Side-chain replacements in a minibinder against a DUF4315 family protein

The target was a DUF4315 family protein from Lachnospiraceae bacterium MD335, possibly a single domain of it. Its site was a largely helical surface of hydrophobic side chains interspersed with charged ones.

Target sequence: MKSLEKLEEQYQKELALAQKHKQDAEDLRREIELLKGTMINQKIKALNFSGEEYKKLMVFLNDKKGIMEAIELVTGSPGVKGDDGFDENKTAALH

Starting binder, 65 residues: SEKYRKLYIEAVELLDKIIEDAKKAGPDEPAPRQRIKNARELKNDLAEEFEEVEEGLRRLQELLQ

Predicted structure:
Amino acid sequence: MKSLEKLEEQYQKELALAQKHKQDAEDLRREIELLKGTMINQKIKALNFSGEEYKKLMVFLNDKKGIMEAIELVTGSPGVKGDDGFDENKTAALH
Amino acid sequence: SEKYRKLYIEAVELLDKIIEDAKKAGPDEPAPRQRIKNARELKNDLAEEFEEVEEGLRRLQELLQ
């Protein structure tokens, strides 16, 4: 029969391990997004857009990053958690 | 949002222009065919980016209901 103290210790170890796996997944997600951005930019450069056309494409791609970051702040999501239940910064900037 | 949708539409229009201009080079030009393929691949990439944002915004609106 395990003591209460041992059960509490095991629970904390499992919780820490879960947090580590969540952090690793978040790190991978970030690396995937960086690689996707690099690959898309290489394709854009291969098509030889003018400077103005290139700027339009970059605005589209950069705007995604800001929108997704705002969604993460409000939803508490991805990946790791934005489980910080105190998430209510401001959401009015979505327009 | 409406602003982001306009950015997407403009990006697609640029790629569609490349495709249409390459088609005007005629059937005997092999380089335009590769350029059309590249532009279509980039269109697919941008569509995936746009859909990811649209799905995130739908989830956000559901949460804020």
């Amino acid at each position: 029969m395990k003591s209460l103290e041992k059960l509490e210790e095991q629970y904390q170890k499992e919780l820490a391990l879960a947090q580590k796996h969540k952090q690793d997944a978040e790190d991978l997600r970030r690396e995937i997004e960086l690689l996707k951005g690099t690959m898309i930019n290489q394709k854009i450069k291969a098509l030889n857009f003018s400077g103005e056309e290139y700027k339009k494409l970059m605005v589209f791609l950069n705007d995604k990053k800001g929108i997704m970051e705002a969604i993460e702040l409000v939803t508490g999501s991805p990946g790791v958690k934005g489980d910080d239940g105190f998430d209510e910064n401001k959401t009015a900037a979505l327009h | 949002s409406e602003k982001y949708r306009k950015l997407y539409i403009e990006a697609v229009e640029l790629l569609d222009k490349i495709i249409e201009d390459a088609k005007k080079a005629g059937p005997d030009e092999p380089a335009p065919r590769q350029r059309i393929k590249n532009a279509r691949e980039l269109k697919n990439d941008l569509a995936e980016e746009f859909e990811e944002v649209e799905e995130g915004l739908r989830r956000l609106q559901e949460l804020l209901q």

Initially, the binder's first helix ran from target Ile67 past Phe60 to the loop residue Phe49. The second extended from target Leu47 to Thr75, forming salt bridges with target Lys43 and Lys64. All structures and binding outcomes described here were computational predictions, not measurements. Each round made replacements in the template, the best design up to that point.

Round 1 changed isoleucine 18 to phenylalanine and leucine 60 to tyrosine, and predicted binding was essentially unchanged. Binder Phe18 kept target Phe49 and reached Leu47, while binder Tyr60 kept target Val74 and exchanged Leu94 for Thr75. Binder Arg35, however, lost its packing and backbone hydrogen bond with target Leu47, possibly cancelling any gain. The template was retained.

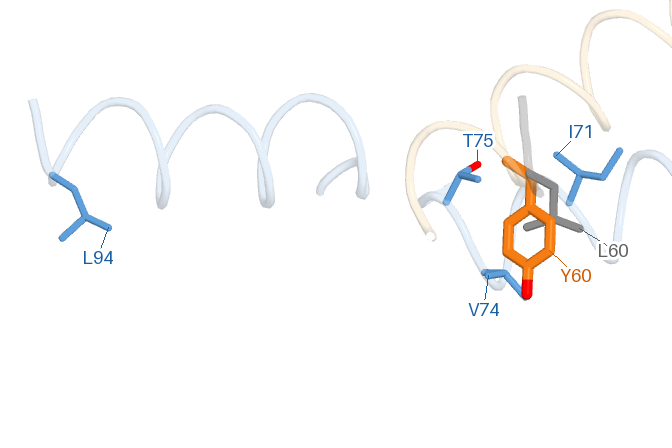
Leucine 60 to tyrosine, with the old side chain in gray, the new in orange, and target Ile71, Val74, Thr75 and Leu94 in blue. Dashes in these pictures mark polar contacts in a single prediction; a bond that most other predictions lack is treated as absent in the text.

In round 2, leucine 7 to valine and aspartate 45 to alanine were predicted to be severely damaging and were discarded. Binder Leu7 had rested against target Val59, Phe60 and Asp63, and binder Asp45 had touched target Ile40 and paired with Lys43. The variant could not be placed reliably, so lost hydrophobic reach and a missing salt bridge remained only plausible causes.

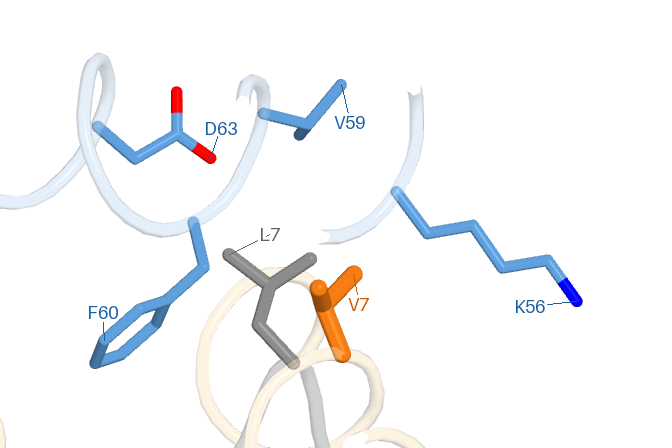
Leucine 7 to valine, beside target Lys56, Val59, Phe60 and Asp63.

Round 3 combined leucine 42 to arginine with glutamate 49 to tryptophan, a pair computed to be highly unfavorable. No dependable complex emerged. In the template, which stood, binder Leu42 contacted target Ile44, while binder Glu49 lay against target Ile40 and Phe60 and formed a salt bridge with Lys64. Either charge on a hydrophobic patch or a bulky ring replacing the acid could have been responsible.

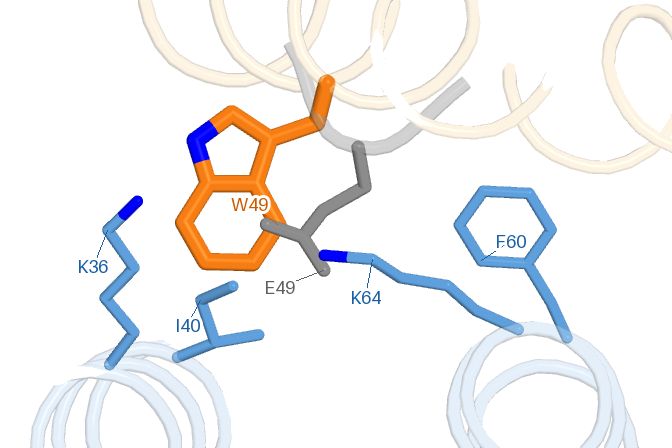
Glutamate 49 to tryptophan, overlaid on the template's pose, with target Lys36, Ile40, Phe60 and Lys64.

With glycine 56 to alanine and glutamate 62 to arginine in round 4, predicted binding was improved. Binder Gly56 had only grazed target Ile71, whereas alanine's methyl group settled against target Met68. Alanine also generally stabilizes helices relative to glycine. Binder position 62 had no persistent target contact in either form, making Ala56 the likelier, though unproven, contributor. Both replacements entered the template.

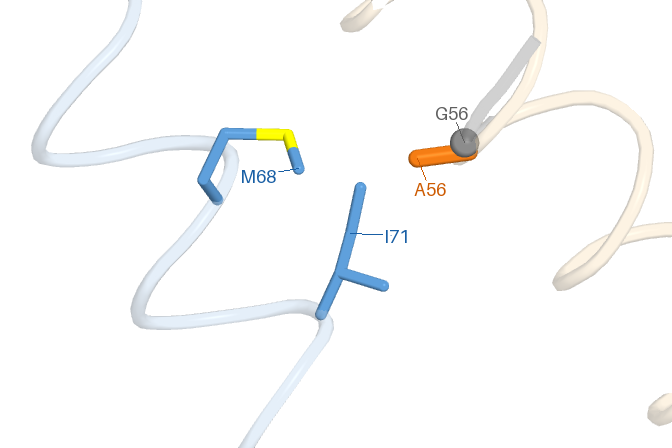
Glycine 56 to alanine, near target Met68 and Ile71.

Round 5 introduced tyrosine 4 to isoleucine and leucine 60 to phenylalanine, together predicted to be advantageous. Binder Ile4 preserved the tyrosine's contacts with target Phe60, Asp63, Lys64 and Ile67. At binder position 60, leucine had by now only skimmed the surface, whereas the ring packed against target Val74 and Thr75. Elsewhere, binder Lys3 gained a salt bridge to target Asp63, and binder Asn38 and Leu42 reached target Leu47 and Phe49, respectively. The fit appeared closer overall, and both replacements were carried forward.

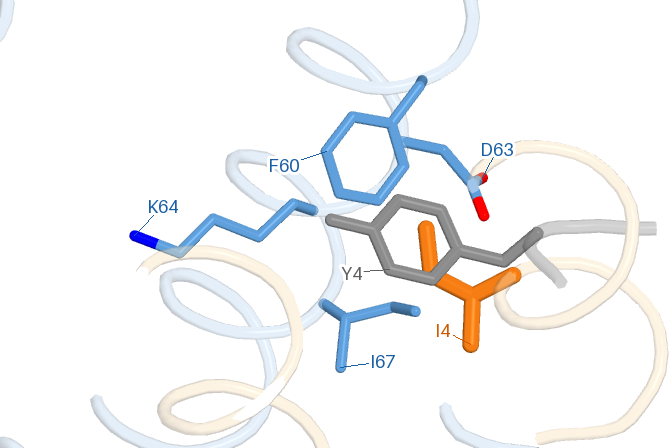
Tyrosine 4 to isoleucine, among target Phe60, Asp63, Lys64 and Ile67.

After glutamate 49 to aspartate and leucine 64 to asparagine in round 6, predicted binding was sharply reduced, and neither was kept. The shorter acid still paired with target Lys64 but no longer reached target Ile40. Binder Leu46 and Glu52 also lost packing against target Leu61 and Lys64, respectively. Length may therefore have mattered at binder position 49, although Asn64, which lacked a steady target contact, might have weakened the binder's helix.

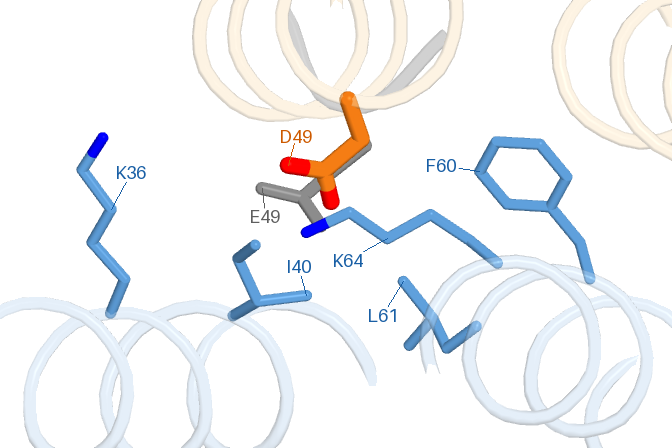
Glutamate 49 to aspartate, with target Ile40, Phe60, Leu61 and Lys64.

Round 7, alanine 11 to tyrosine with leucine 42 to aspartate, was computed to be strongly unfavorable and left the template intact. Binder Ala11 had scarcely reached target Leu57, while binder Leu42 had covered target Ile44 and Phe49. Burying a carboxylate there would probably be costly, but tyrosine might also have crowded the interface, and no trustworthy arrangement was available to inspect.

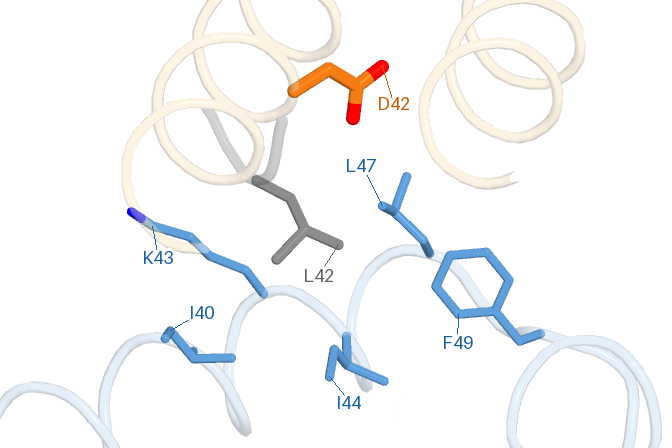
Leucine 42 to aspartate, overlaid on the template's pose, with target Lys43, Ile44, Leu47 and Phe49.

Round 8 paired leucine 15 to methionine with leucine 42 to arginine. Predicted binding was greatly reduced, and the pair was dropped. Both binder leucines had contacted target Phe49, and the variant's placement was uncertain. Three variants with a charge at binder position 42 had now fared similarly, suggesting a need for a hydrophobic residue, although each carried a second replacement.

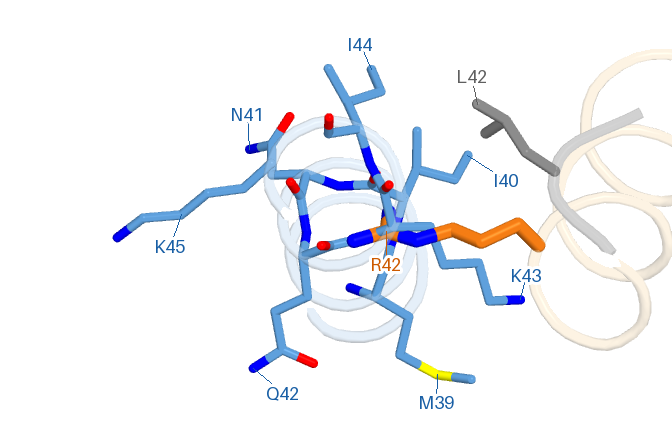
Leucine 42 to arginine, overlaid on the template's pose, beside target Met39 through Lys45.

In round 9, alanine 11 to valine and asparagine 38 to isoleucine were computed to be favorable. Binder Val11 engaged target Leu57 and Phe60, where alanine had hardly made contact. Binder Ile38 retained target Leu47 and added Lys43, whose long aliphatic stem can accommodate a nonpolar neighbor. The extra packing apparently outweighed a lost contact between binder Leu46 and target Leu61. This design became the template.

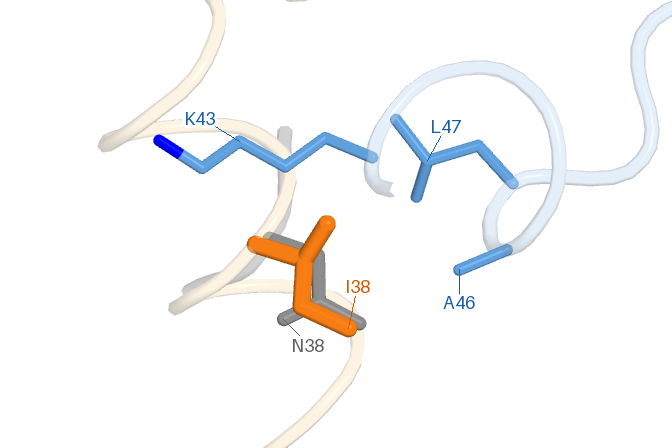
Asparagine 38 to isoleucine, near target Lys43, Ala46 and Leu47.

Leucine 46 to isoleucine and leucine 63 to methionine, in round 10, were predicted to be tolerated, without clear benefit. Binder Ile46 met target Phe60 as leucine had, and binder Met63 made fuller contact with target Thr75, perhaps too peripheral to matter. Neither was adopted.

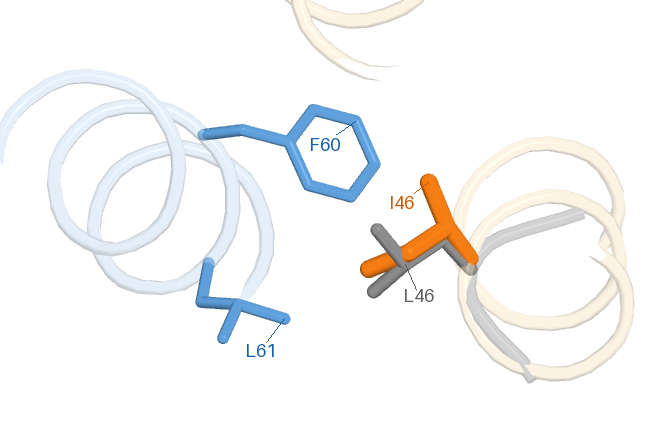
Leucine 46 to isoleucine, with the earlier binder overlaid on the new pose, beside target Phe60 and Leu61.

Round 11 changed valine 11 to tryptophan and valine 53 to leucine, and predicted binding was reduced. Binder Trp11 spread across target Phe49, Glu53, Lys56 and Leu57 but missed Phe60, while binder Leu53 kept valine's partners. Although binder Glu10 gained a salt bridge to target Lys56, binder Leu7, Leu15 and Glu49 lost target Asp63, Phe49 and Phe60, respectively. The added bulk seemed to disturb existing packing, and the template stood.

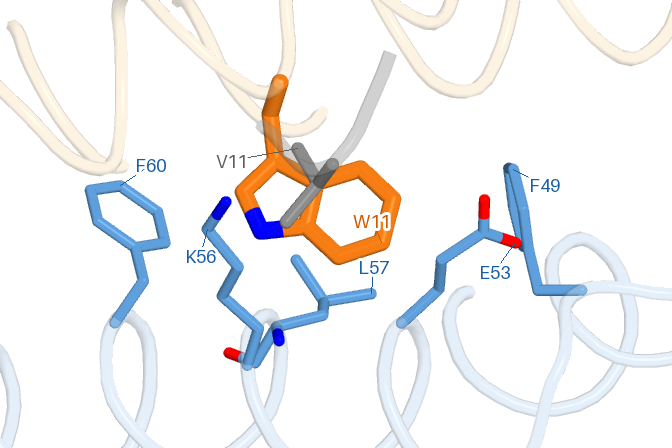
Valine 11 to tryptophan, among target Phe49, Glu53, Lys56, Leu57 and Phe60.

For lysine 3 to arginine and glutamate 10 to aspartate in round 12, the computed effect was about neutral. Binder Arg3 formed a salt bridge with target Asp63, which lysine only brushed in this template. Binder Asp10 gave up a marginal contact with target Lys56. Binder Leu46 regained target Leu61, but binder Glu49 lost packing against target Lys64. These shifts may have balanced out, and the template was kept.

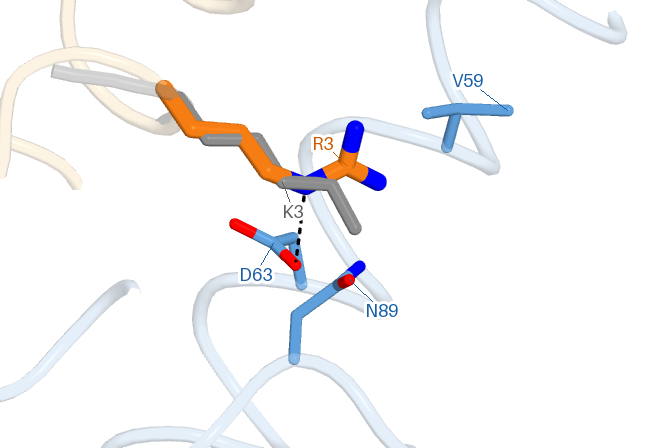
Lysine 3 to arginine, with the earlier binder overlaid on the new pose, near target Val59, Asp63 and Asn89.

Round 13 brought valine 53 to tyrosine and leucine 57 to valine, which were predicted to be damaging and were set aside. Binder Tyr53 still contacted target Lys64, Ile67 and Met68, but the shortened binder Val57 lost target Ile67 and scarcely reached Ile71. Binder Val11 and Glu49 lost target Phe60, and binder Leu7 lost target Asp63, although binder Glu10 paired with target Lys56. Similar shifts in round 11 hinted that enlarging binder position 53 unsettled the interface.

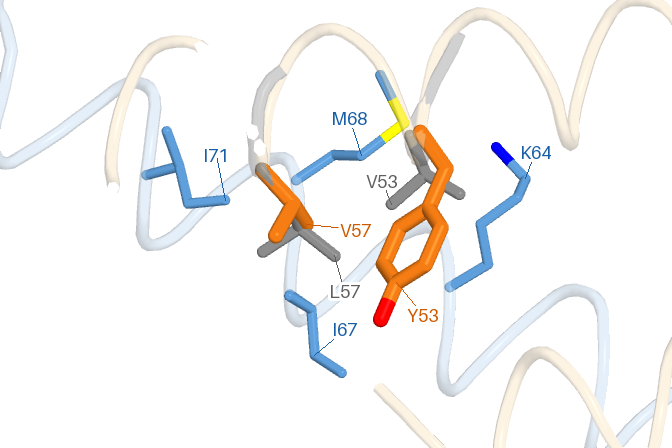
Valine 53 to tyrosine and leucine 57 to valine, with target Lys64, Ile67, Met68 and Ile71.

In round 14, glutamate 10 to arginine and glutamate 52 to aspartate were computed to be highly unfavorable, and neither was retained. Binder Glu52, though close to the like-charged target Glu33, had paired with target Lys64 and contacted Met68. Aspartate might have fallen short, or binder Arg10 might have repelled target Lys56. Without a credible complex, both explanations remained conjecture.

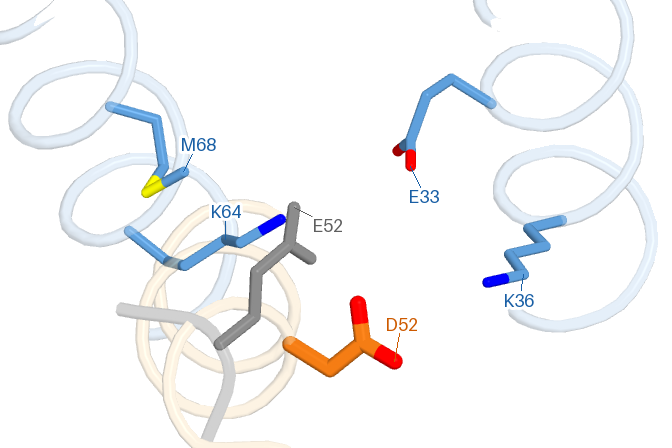
Glutamate 52 to aspartate, overlaid on the template's pose, with target Glu33, Lys36, Lys64 and Met68.

Round 15, leucine 14 to valine with proline 32 to asparagine, left predicted binding about the same. Binder Val14 kept target Glu53 and added Phe49, and binder Val11 reached target Lys56. Binder position 32 had no stable contact before or after. The added contacts did not explain the neutral result, and the template remained.

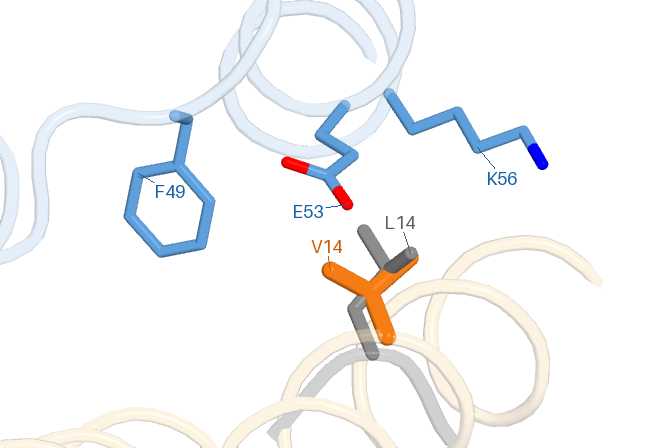
Leucine 14 to valine, beside target Phe49, Glu53 and Lys56.

In round 16, lysine 3 to methionine and leucine 46 to isoleucine were predicted to be tolerated, with no gain to carry forward. Binder Met3, like lysine, only grazed target Asp63, suggesting that the charge was dispensable. Binder Ile46 again preserved the contact with target Phe60.

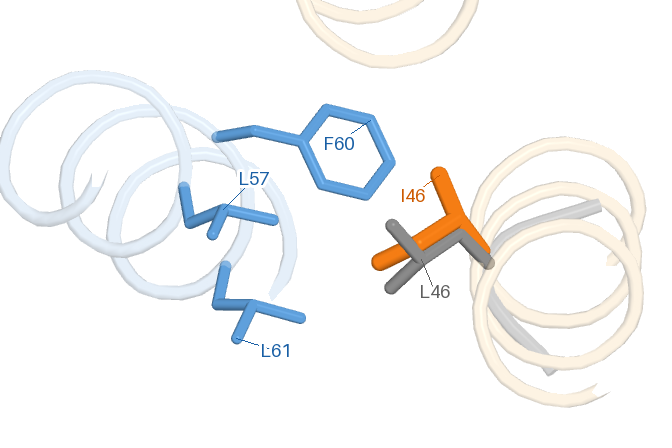
Leucine 46 to isoleucine, near target Leu57, Phe60 and Leu61.

The best design was the template from round 9, carrying Ile4, Val11, Ile38, Ala56, Phe60 and Arg62. Its predicted binding was greatly improved over the start, and its interface was modelled with confidence.

Final sequence: SEKIRKLYIEVVELLDKIIEDAKKAGPDEPAPRQRIKIARELKNDLAEEFEEVEEALRRFQRLLQ

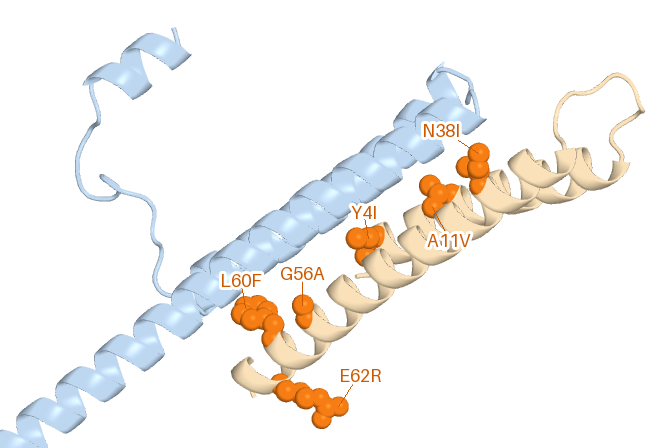
The whole final complex, with the target in pale blue, the binder in pale orange, and side chains that differ from the start as orange spheres.

Overall, the predictions favored a continuous hydrophobic face supported by acids. Binder Ile4, Leu7, Tyr8, Val11, Leu46 and Phe50 surrounded target Phe60. Binder Leu15, Ile18, Ile38 and Leu42 covered the patch of target Ile44, Leu47 and Phe49, where binder Arg35 hydrogen-bonded to the backbone. Binder Val53, Ala56, Leu57 and the aromatic Phe60 followed the target surface from Ile67 to Thr75. Binder Asp45 paired with target Lys43, and the long acids at binder positions 49 and 52 with target Lys64.

Since replacements came in pairs, individual preferences remained inferences. The favored designs added modest nonpolar bulk where contact was light, at binder positions 11, 56 and 60, while positions 3, 14, 46 and 63 tolerated the alternatives tried. The predictions argued against charge at binder position 42, large side chains at 11 and 53, shorter ones at 7 and 57, and removing or shortening the acids that faced the target's lysines.